# Mutating a nanobody against Naesvirus Gp63

The surface this nanobody covers on Naesvirus Gp63 combines the beginning of the target chain, a helix just after it, and a later helix with its following loop. It offers both hydrophobic and charged side chains.

Target sequence: MSFAIQLIKARNARAWSAPELSRRAGVRHSLIYDFEADKRLPNLKTLLRLADALGVTLDWLCGRSSE

Starting nanobody: EVQLVESGGGQVETGGSLRLSCQASGSTFTITAMAWFRQRPGKEREFVATIDNKNGETTYGSSVKGRFTISRDNAKSTVYLQMNSLKPEDTAVYYCYAALRNGKSWGQGTQVTVSS

The two are predicted to dock like this:
Amino acid sequence: MSFAIQLIKARNARAWSAPELSRRAGVRHSLIYDFEADKRLPNLKTLLRLADALGVTLDWLCGRSSE
Amino acid sequence: EVQLVESGGGQVETGGSLRLSCQASGSTFTITAMAWFRQRPGKEREFVATIDNKNGETTYGSSVKGRFTISRDNAKSTVYLQMNSLKPEDTAVYYCYAALRNGKSWGQGTQVTVSS
């Protein structure tokens, strides 16, 4: 499962806009757009911030647990 | 080793409808999800819709929710995007996308033009 797709799913499950996720995770919203367009992947620090804000495990967010 | 071929693009008037198709071939058993993205003139590529291959769960971008429907034909490895109530701002190149166990695949894109 793609990180981009999992990020989109998690954000939409919380009914958050991309700017709202940006605020809650402390991640620039330009990076949120890049991640969701599958243009690049986050570094570890950013990944942890996203998982914590969204309340999901790293395995799920990276697409490992859905297998 | 998954190839994606989009079809169904074209020109339509505001308020009209189009149905896009994307047929997957190759190692299609590795597909975990199918999606549509689009790139509007002068804009970055953006998410439109996705469907999970295991449970069929769908997710939509906020600008298309309620107007677009993603669906799939399990027997034919084909995903569709039904686009209703089209607006000029829906004008874009639409890309099919497959998430794989070990990677991803992009289609070549199909142009959709909505005239006023």

Residues are numbered sequentially along each chain, not by an antibody scheme, and belong to the nanobody unless marked as the target's. All structures and outcomes here are computed predictions, not measurements. Each round mutates the current lead, initially the starting nanobody, and is compared with it.

## Round 1: A33->V

Problem: A33, in CDR1, only grazes target M1. What does valine do here?

Solution: The modelled interaction gets weaker, and the lead stays unchanged. No reliable pose emerges, so any crowding by the branched side chain is conjecture.

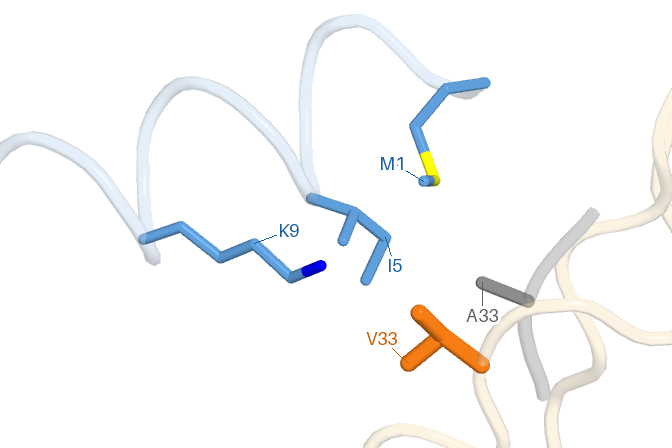
A33->V beside target M1, I5 and K9, with the old side chain gray, the new one orange and target residues blue. Throughout, dashed lines are the polar contacts of just the one model drawn; only those that persist from model to model count as bonds in the text.

## Round 2: T32->E

Problem: T32, in CDR1, rests against target M1. How does glutamate compare?

Solution: Predicted affinity increases, and this becomes the current lead. E32 keeps the packing and hydrogen-bonds to the backbone of target M1, probably helped by its longer reach. K104 gains a backbone hydrogen bond to target D38, although E44 now sits near the like-charged target D34.

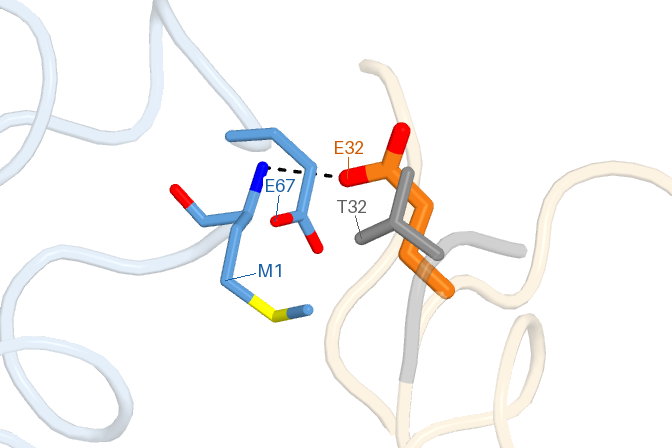
T32->E with target M1 and E67.

## Round 3: Y97->H

Problem: Y97, in CDR3, hydrogen-bonds to target S2 and D38 and packs against target I5 and D38. What follows from histidine?

Solution: The variant is expected to be a weaker binder and is dropped. H97 merely brushes those residues, suggesting that the shorter side chain cannot span the gap.

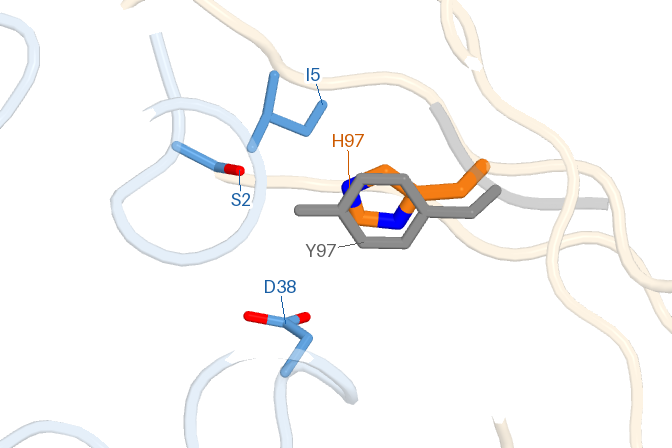
Y97->H with target S2, I5 and D38.

## Round 4: A33->S

Problem: In the current lead, A33 packs against target M1. What does adding a hydroxyl do?

Solution: It is predicted to destabilize the complex, so alanine stays. S33 hardly meets target M1 or I5. Despite new packing elsewhere, a polar group may suit this hydrophobic spot poorly.

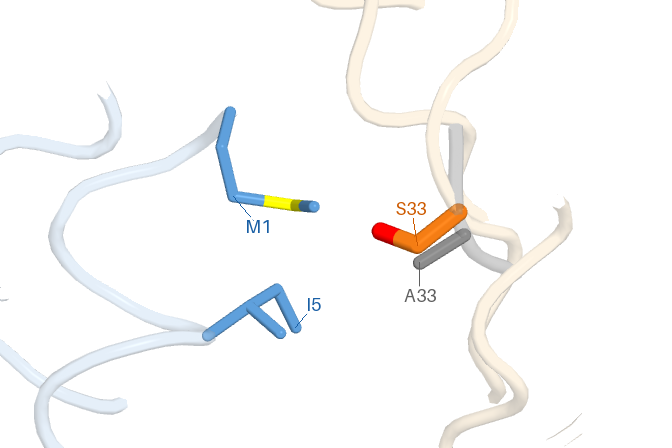
A33->S with target M1 and I5.

## Round 5: Y97->W

Problem: Y97 lies against target I5 and D38, with hydrogen bonds to target S2 and D38. How does tryptophan fare?

Solution: It is predicted to be very damaging and is not kept. The model finds no dependable arrangement; tryptophan's different shape and missing hydroxyl are possible causes.

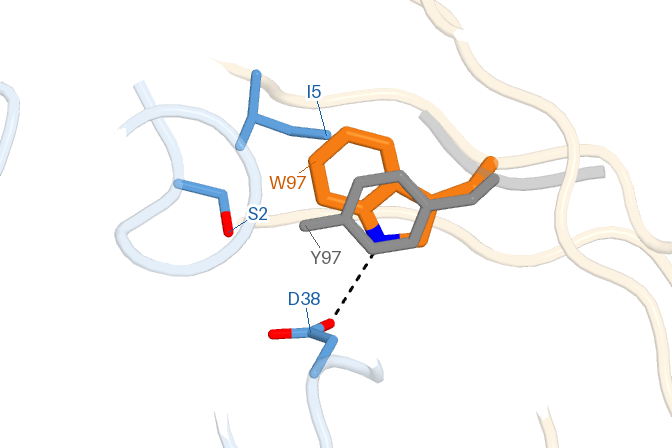
Y97->W with target S2, I5 and D38.

## Round 6: D52->E

Problem: D52, in CDR2, forms a salt bridge with target K9. What does one more methylene do?

Solution: The modelled interaction gets stronger, and E52 joins E32 in the current lead. The salt bridge survives, and the side chain now packs against target M1 and K9. The extra length appears to add contact while preserving the charge pairing.

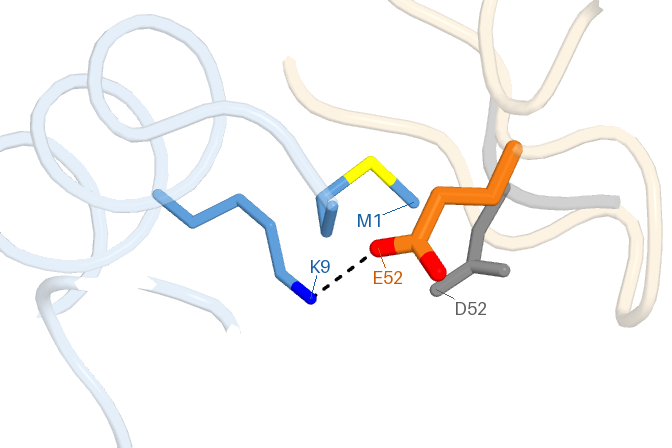
D52->E with target M1 and K9.

## Round 7: A33->F

Problem: A33 sets its methyl against target M1. What happens with phenylalanine?

Solution: Predicted affinity decreases, and the lead stands. F33 reaches target I5, but E32 loses its hold on target M1 and E52 stops packing against target K9. The ring seems to displace its neighbours.

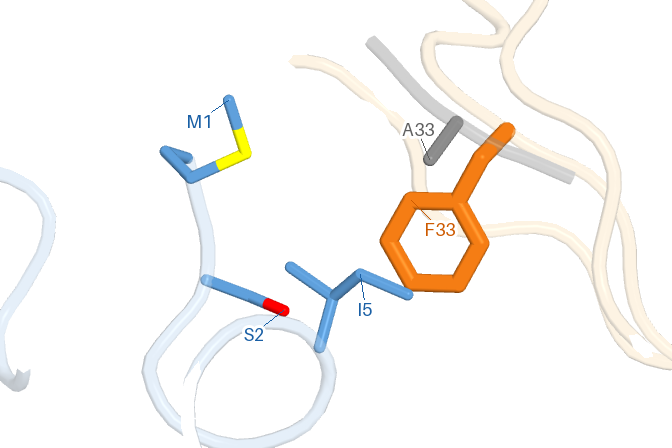
A33->F with target M1, S2 and I5.

## Round 8: A99->L

Problem: A99, in CDR3, lightly brushes target S2 and I5. What is the effect of leucine?

Solution: The variant is expected to be a much weaker binder and is discarded. No trustworthy pose remains to inspect, though there may be too little room for leucine.

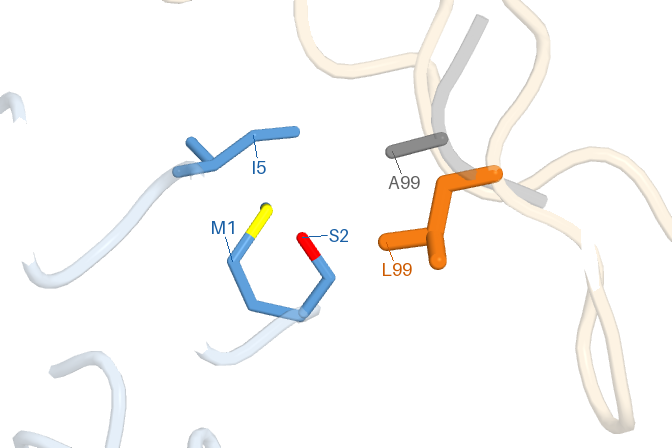
A99->L with target M1, S2 and I5.

## Round 9: E52->W

Problem: E52 packs against target M1 and K9 and pairs with the lysine's charge. How does tryptophan compare?

Solution: The modelled interaction gets far weaker, so glutamate stays. W52 touches target M1, I5 and K9, and CDR3 gains backbone hydrogen bonds to target M1. These apparently cannot offset the lost salt bridge and the loss of K104's bond to the target D38 backbone.

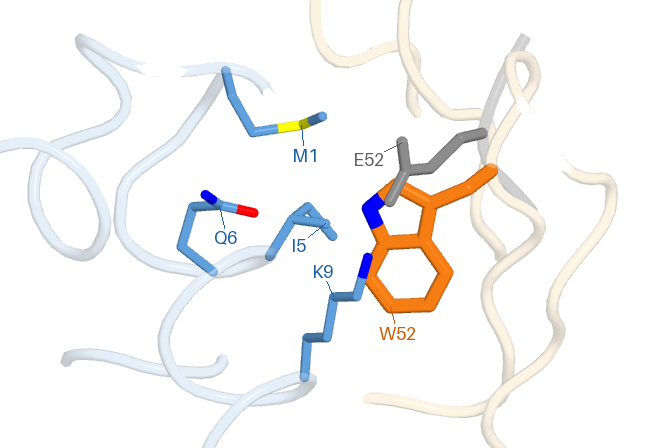
E52->W with target M1, I5, Q6 and K9.

## Round 10: E52->F

Problem: E52 contacts target M1 and forms a salt bridge with target K9. What does phenylalanine do?

Solution: It is predicted to destabilize the complex greatly and is set aside. F52 packs much as tryptophan does, again without the salt bridge. Both results suggest that charge matters more here than hydrophobic area.

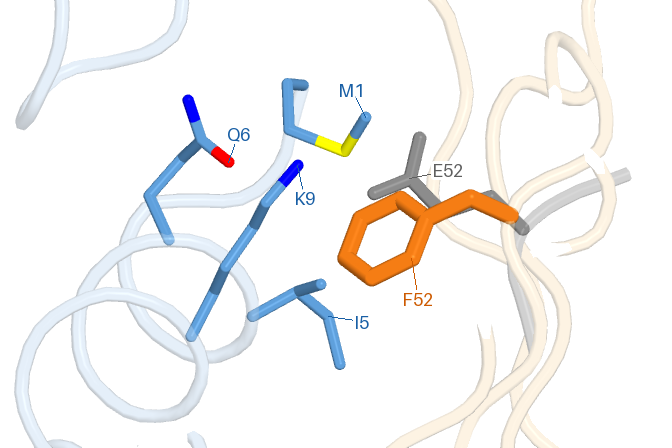
E52->F with target M1, I5, Q6 and K9.

## Round 11: Y97->K

Problem: Y97 now packs against target I5 and D38 and hydrogen-bonds to the latter. How does lysine fare?

Solution: Predicted affinity decreases sharply, and tyrosine stays. No credible pose is found. Lysine could in principle pair with target D38, but its flexible chain may be a poor substitute for a ring.

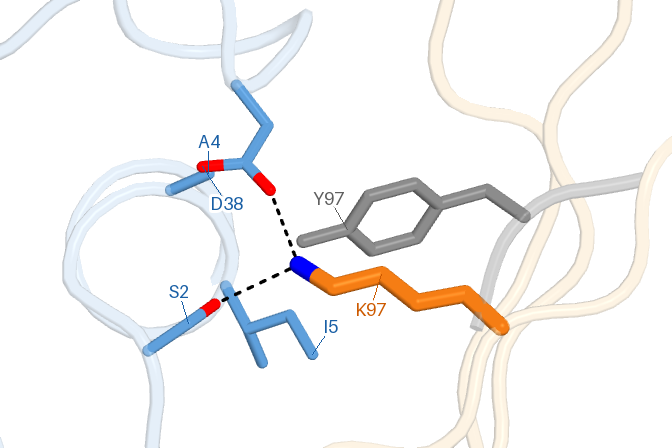
Y97->K with target S2, A4, I5 and D38.

## Round 12: Y97->N

Problem: Y97 offers target D38 a hydrogen bond and target I5 a packing surface. What follows from asparagine?

Solution: This is predicted to be highly damaging, leaving the lead unchanged. The model again settles on no clear pose. Asparagine can donate hydrogen bonds but probably lacks the reach.

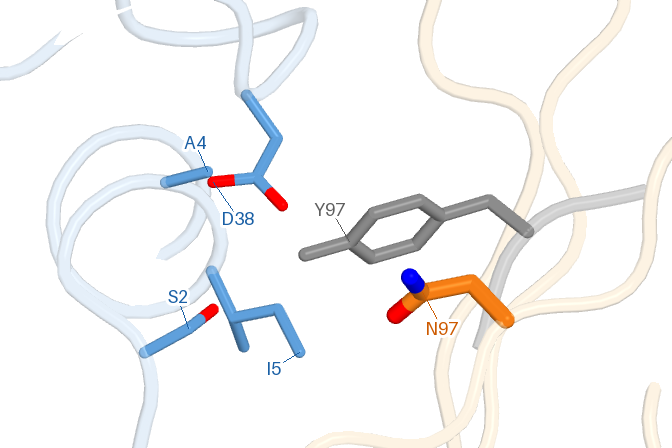
Y97->N with target S2, A4, I5 and D38.

## Round 13: E57->W

Problem: E57, in CDR2, has only marginal contact with target K9. What does tryptophan change?

Solution: The modelled interaction gets much weaker, and the mutation is dropped. W57 makes no consistent target contact. The contacts do not explain so large an effect, though longer-range attraction to target K9 may be lost.

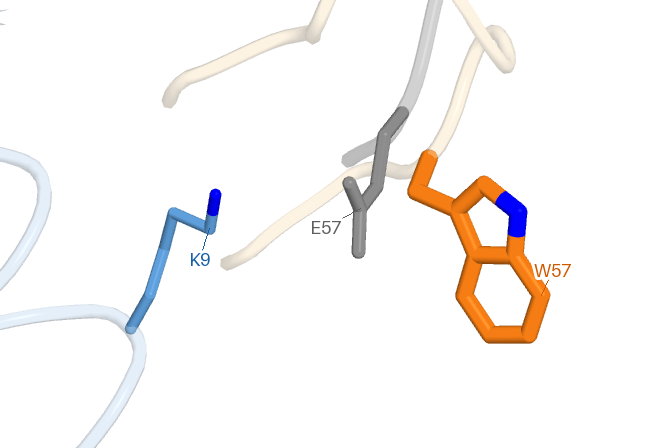
E57->W with target K9.

## Round 14: Y97->H

Problem: Y97 contacts target I5 and D38. How does histidine fare now that the lead carries E52?

Solution: The variant is expected to be a far weaker binder and is not kept. H97 scarcely touches target S2, I5 or D38, and K104 loses its bond to the target D38 backbone. Short reach is again the likely cause.

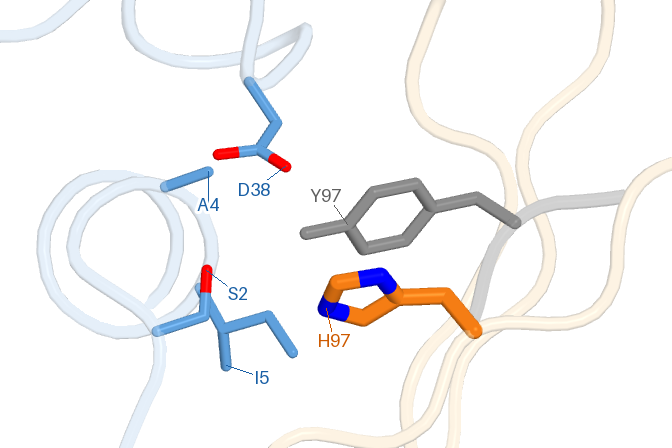
Y97->H with target S2, A4, I5 and D38.

## Round 15: E32->V

Problem: E32 packs against target M1 and hydrogen-bonds to its backbone. What does valine do?

Solution: Predicted affinity decreases steeply, so E32 remains. V32 retains the packing but not the hydrogen bond. Threonine also offers packing alone, which points to glutamate's polar tip as the useful feature.

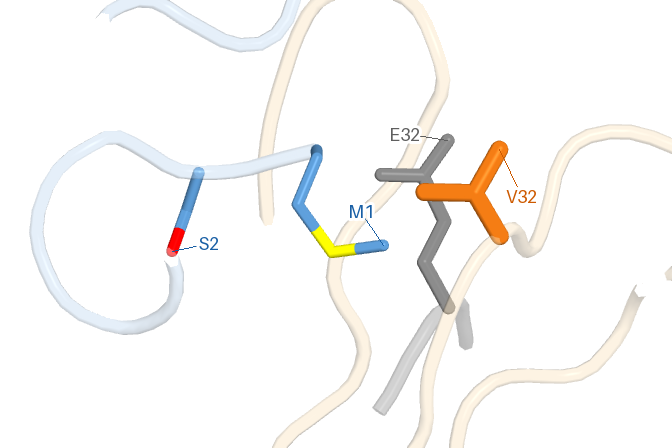
E32->V with target M1 and S2.

## Round 16: A33->G

Problem: A33 touches target M1. What happens without its methyl?

Solution: Glycine is predicted to destabilize the complex and is not adopted. G33 barely reaches target M1, while E32 and E52 each lose packing. Alanine seems to balance filling this space against crowding it.

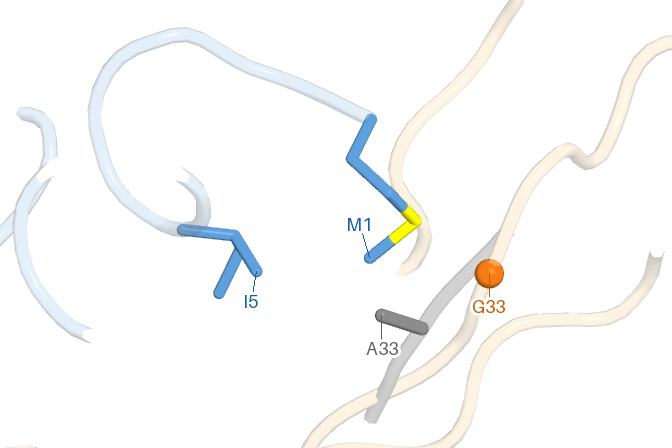
A33->G with target M1 and I5.

## Round 17: T50->L

Problem: T50, in CDR2, only skims target I5. How does leucine compare?

Solution: It is predicted to be highly advantageous and enters the current lead. L50 packs against target I5 and K9, and A99 replaces Y97 against target I5. Leucine probably fills a gap beside the isoleucine and the lysine's hydrocarbon stem.

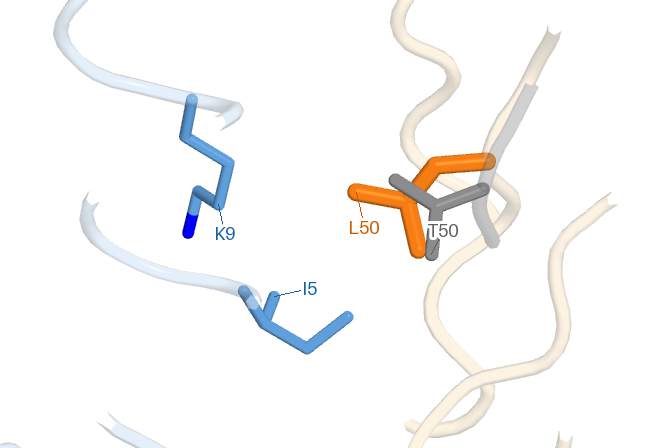
T50->L with target I5 and K9.

## Round 18: L50->Y

Problem: L50 nestles against target I5 and K9. What is the effect of tyrosine?

Solution: The modelled interaction gets far weaker, and leucine stays. Y50 touches the same residues, but E52 loses its packing on target K9 and A99 on target I5. Although Y97 regains contacts, the bulkier ring probably disturbs the fit.

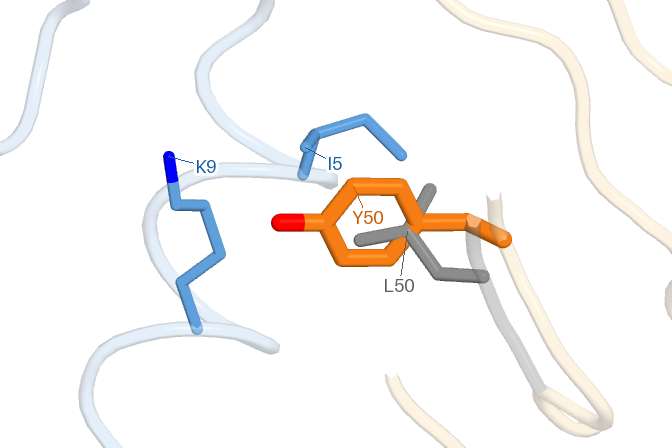
L50->Y with target I5 and K9.

## The final design

The best design carries T32->E + T50->L + D52->E. It is expected to be a much stronger binder than the starting nanobody, and its interface is modelled with confidence.

Final nanobody: EVQLVESGGGQVETGGSLRLSCQASGSTFTIEAMAWFRQRPGKEREFVALIENKNGETTYGSSVKGRFTISRDNAKSTVYLQMNSLKPEDTAVYYCYAALRNGKSWGQGTQVTVSS

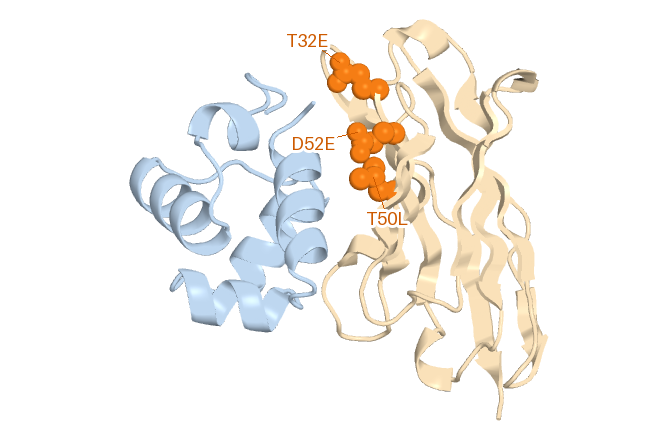
The final complex, with the target pale blue, the nanobody pale orange and the changed side chains as orange spheres.

## What this target wants from a binder

Around target M1, I5 and K9, the predictions favor leucine at 50 for hydrophobic packing and glutamate at 52 for a salt bridge with added reach. They also favor glutamate at 32, although its hydrogen bond is not evident in the final model, and alanine at 33 and 99.

At target D38, they favor tyrosine at 97 over every replacement tried, with K104 bonding alongside. Framework residues F37, E44, E46, F47 and W106 cover target I8, Y33, E36 and A37, and T59 meets target N12, but these positions remain untested.

The predictions argue against aromatic rings at 33, 50, 52 and 57, leucine at 99, and giving up the acidic side chains at 32 and 52. Added bulk is favored only where it seems to fill a gap without displacing its neighbours.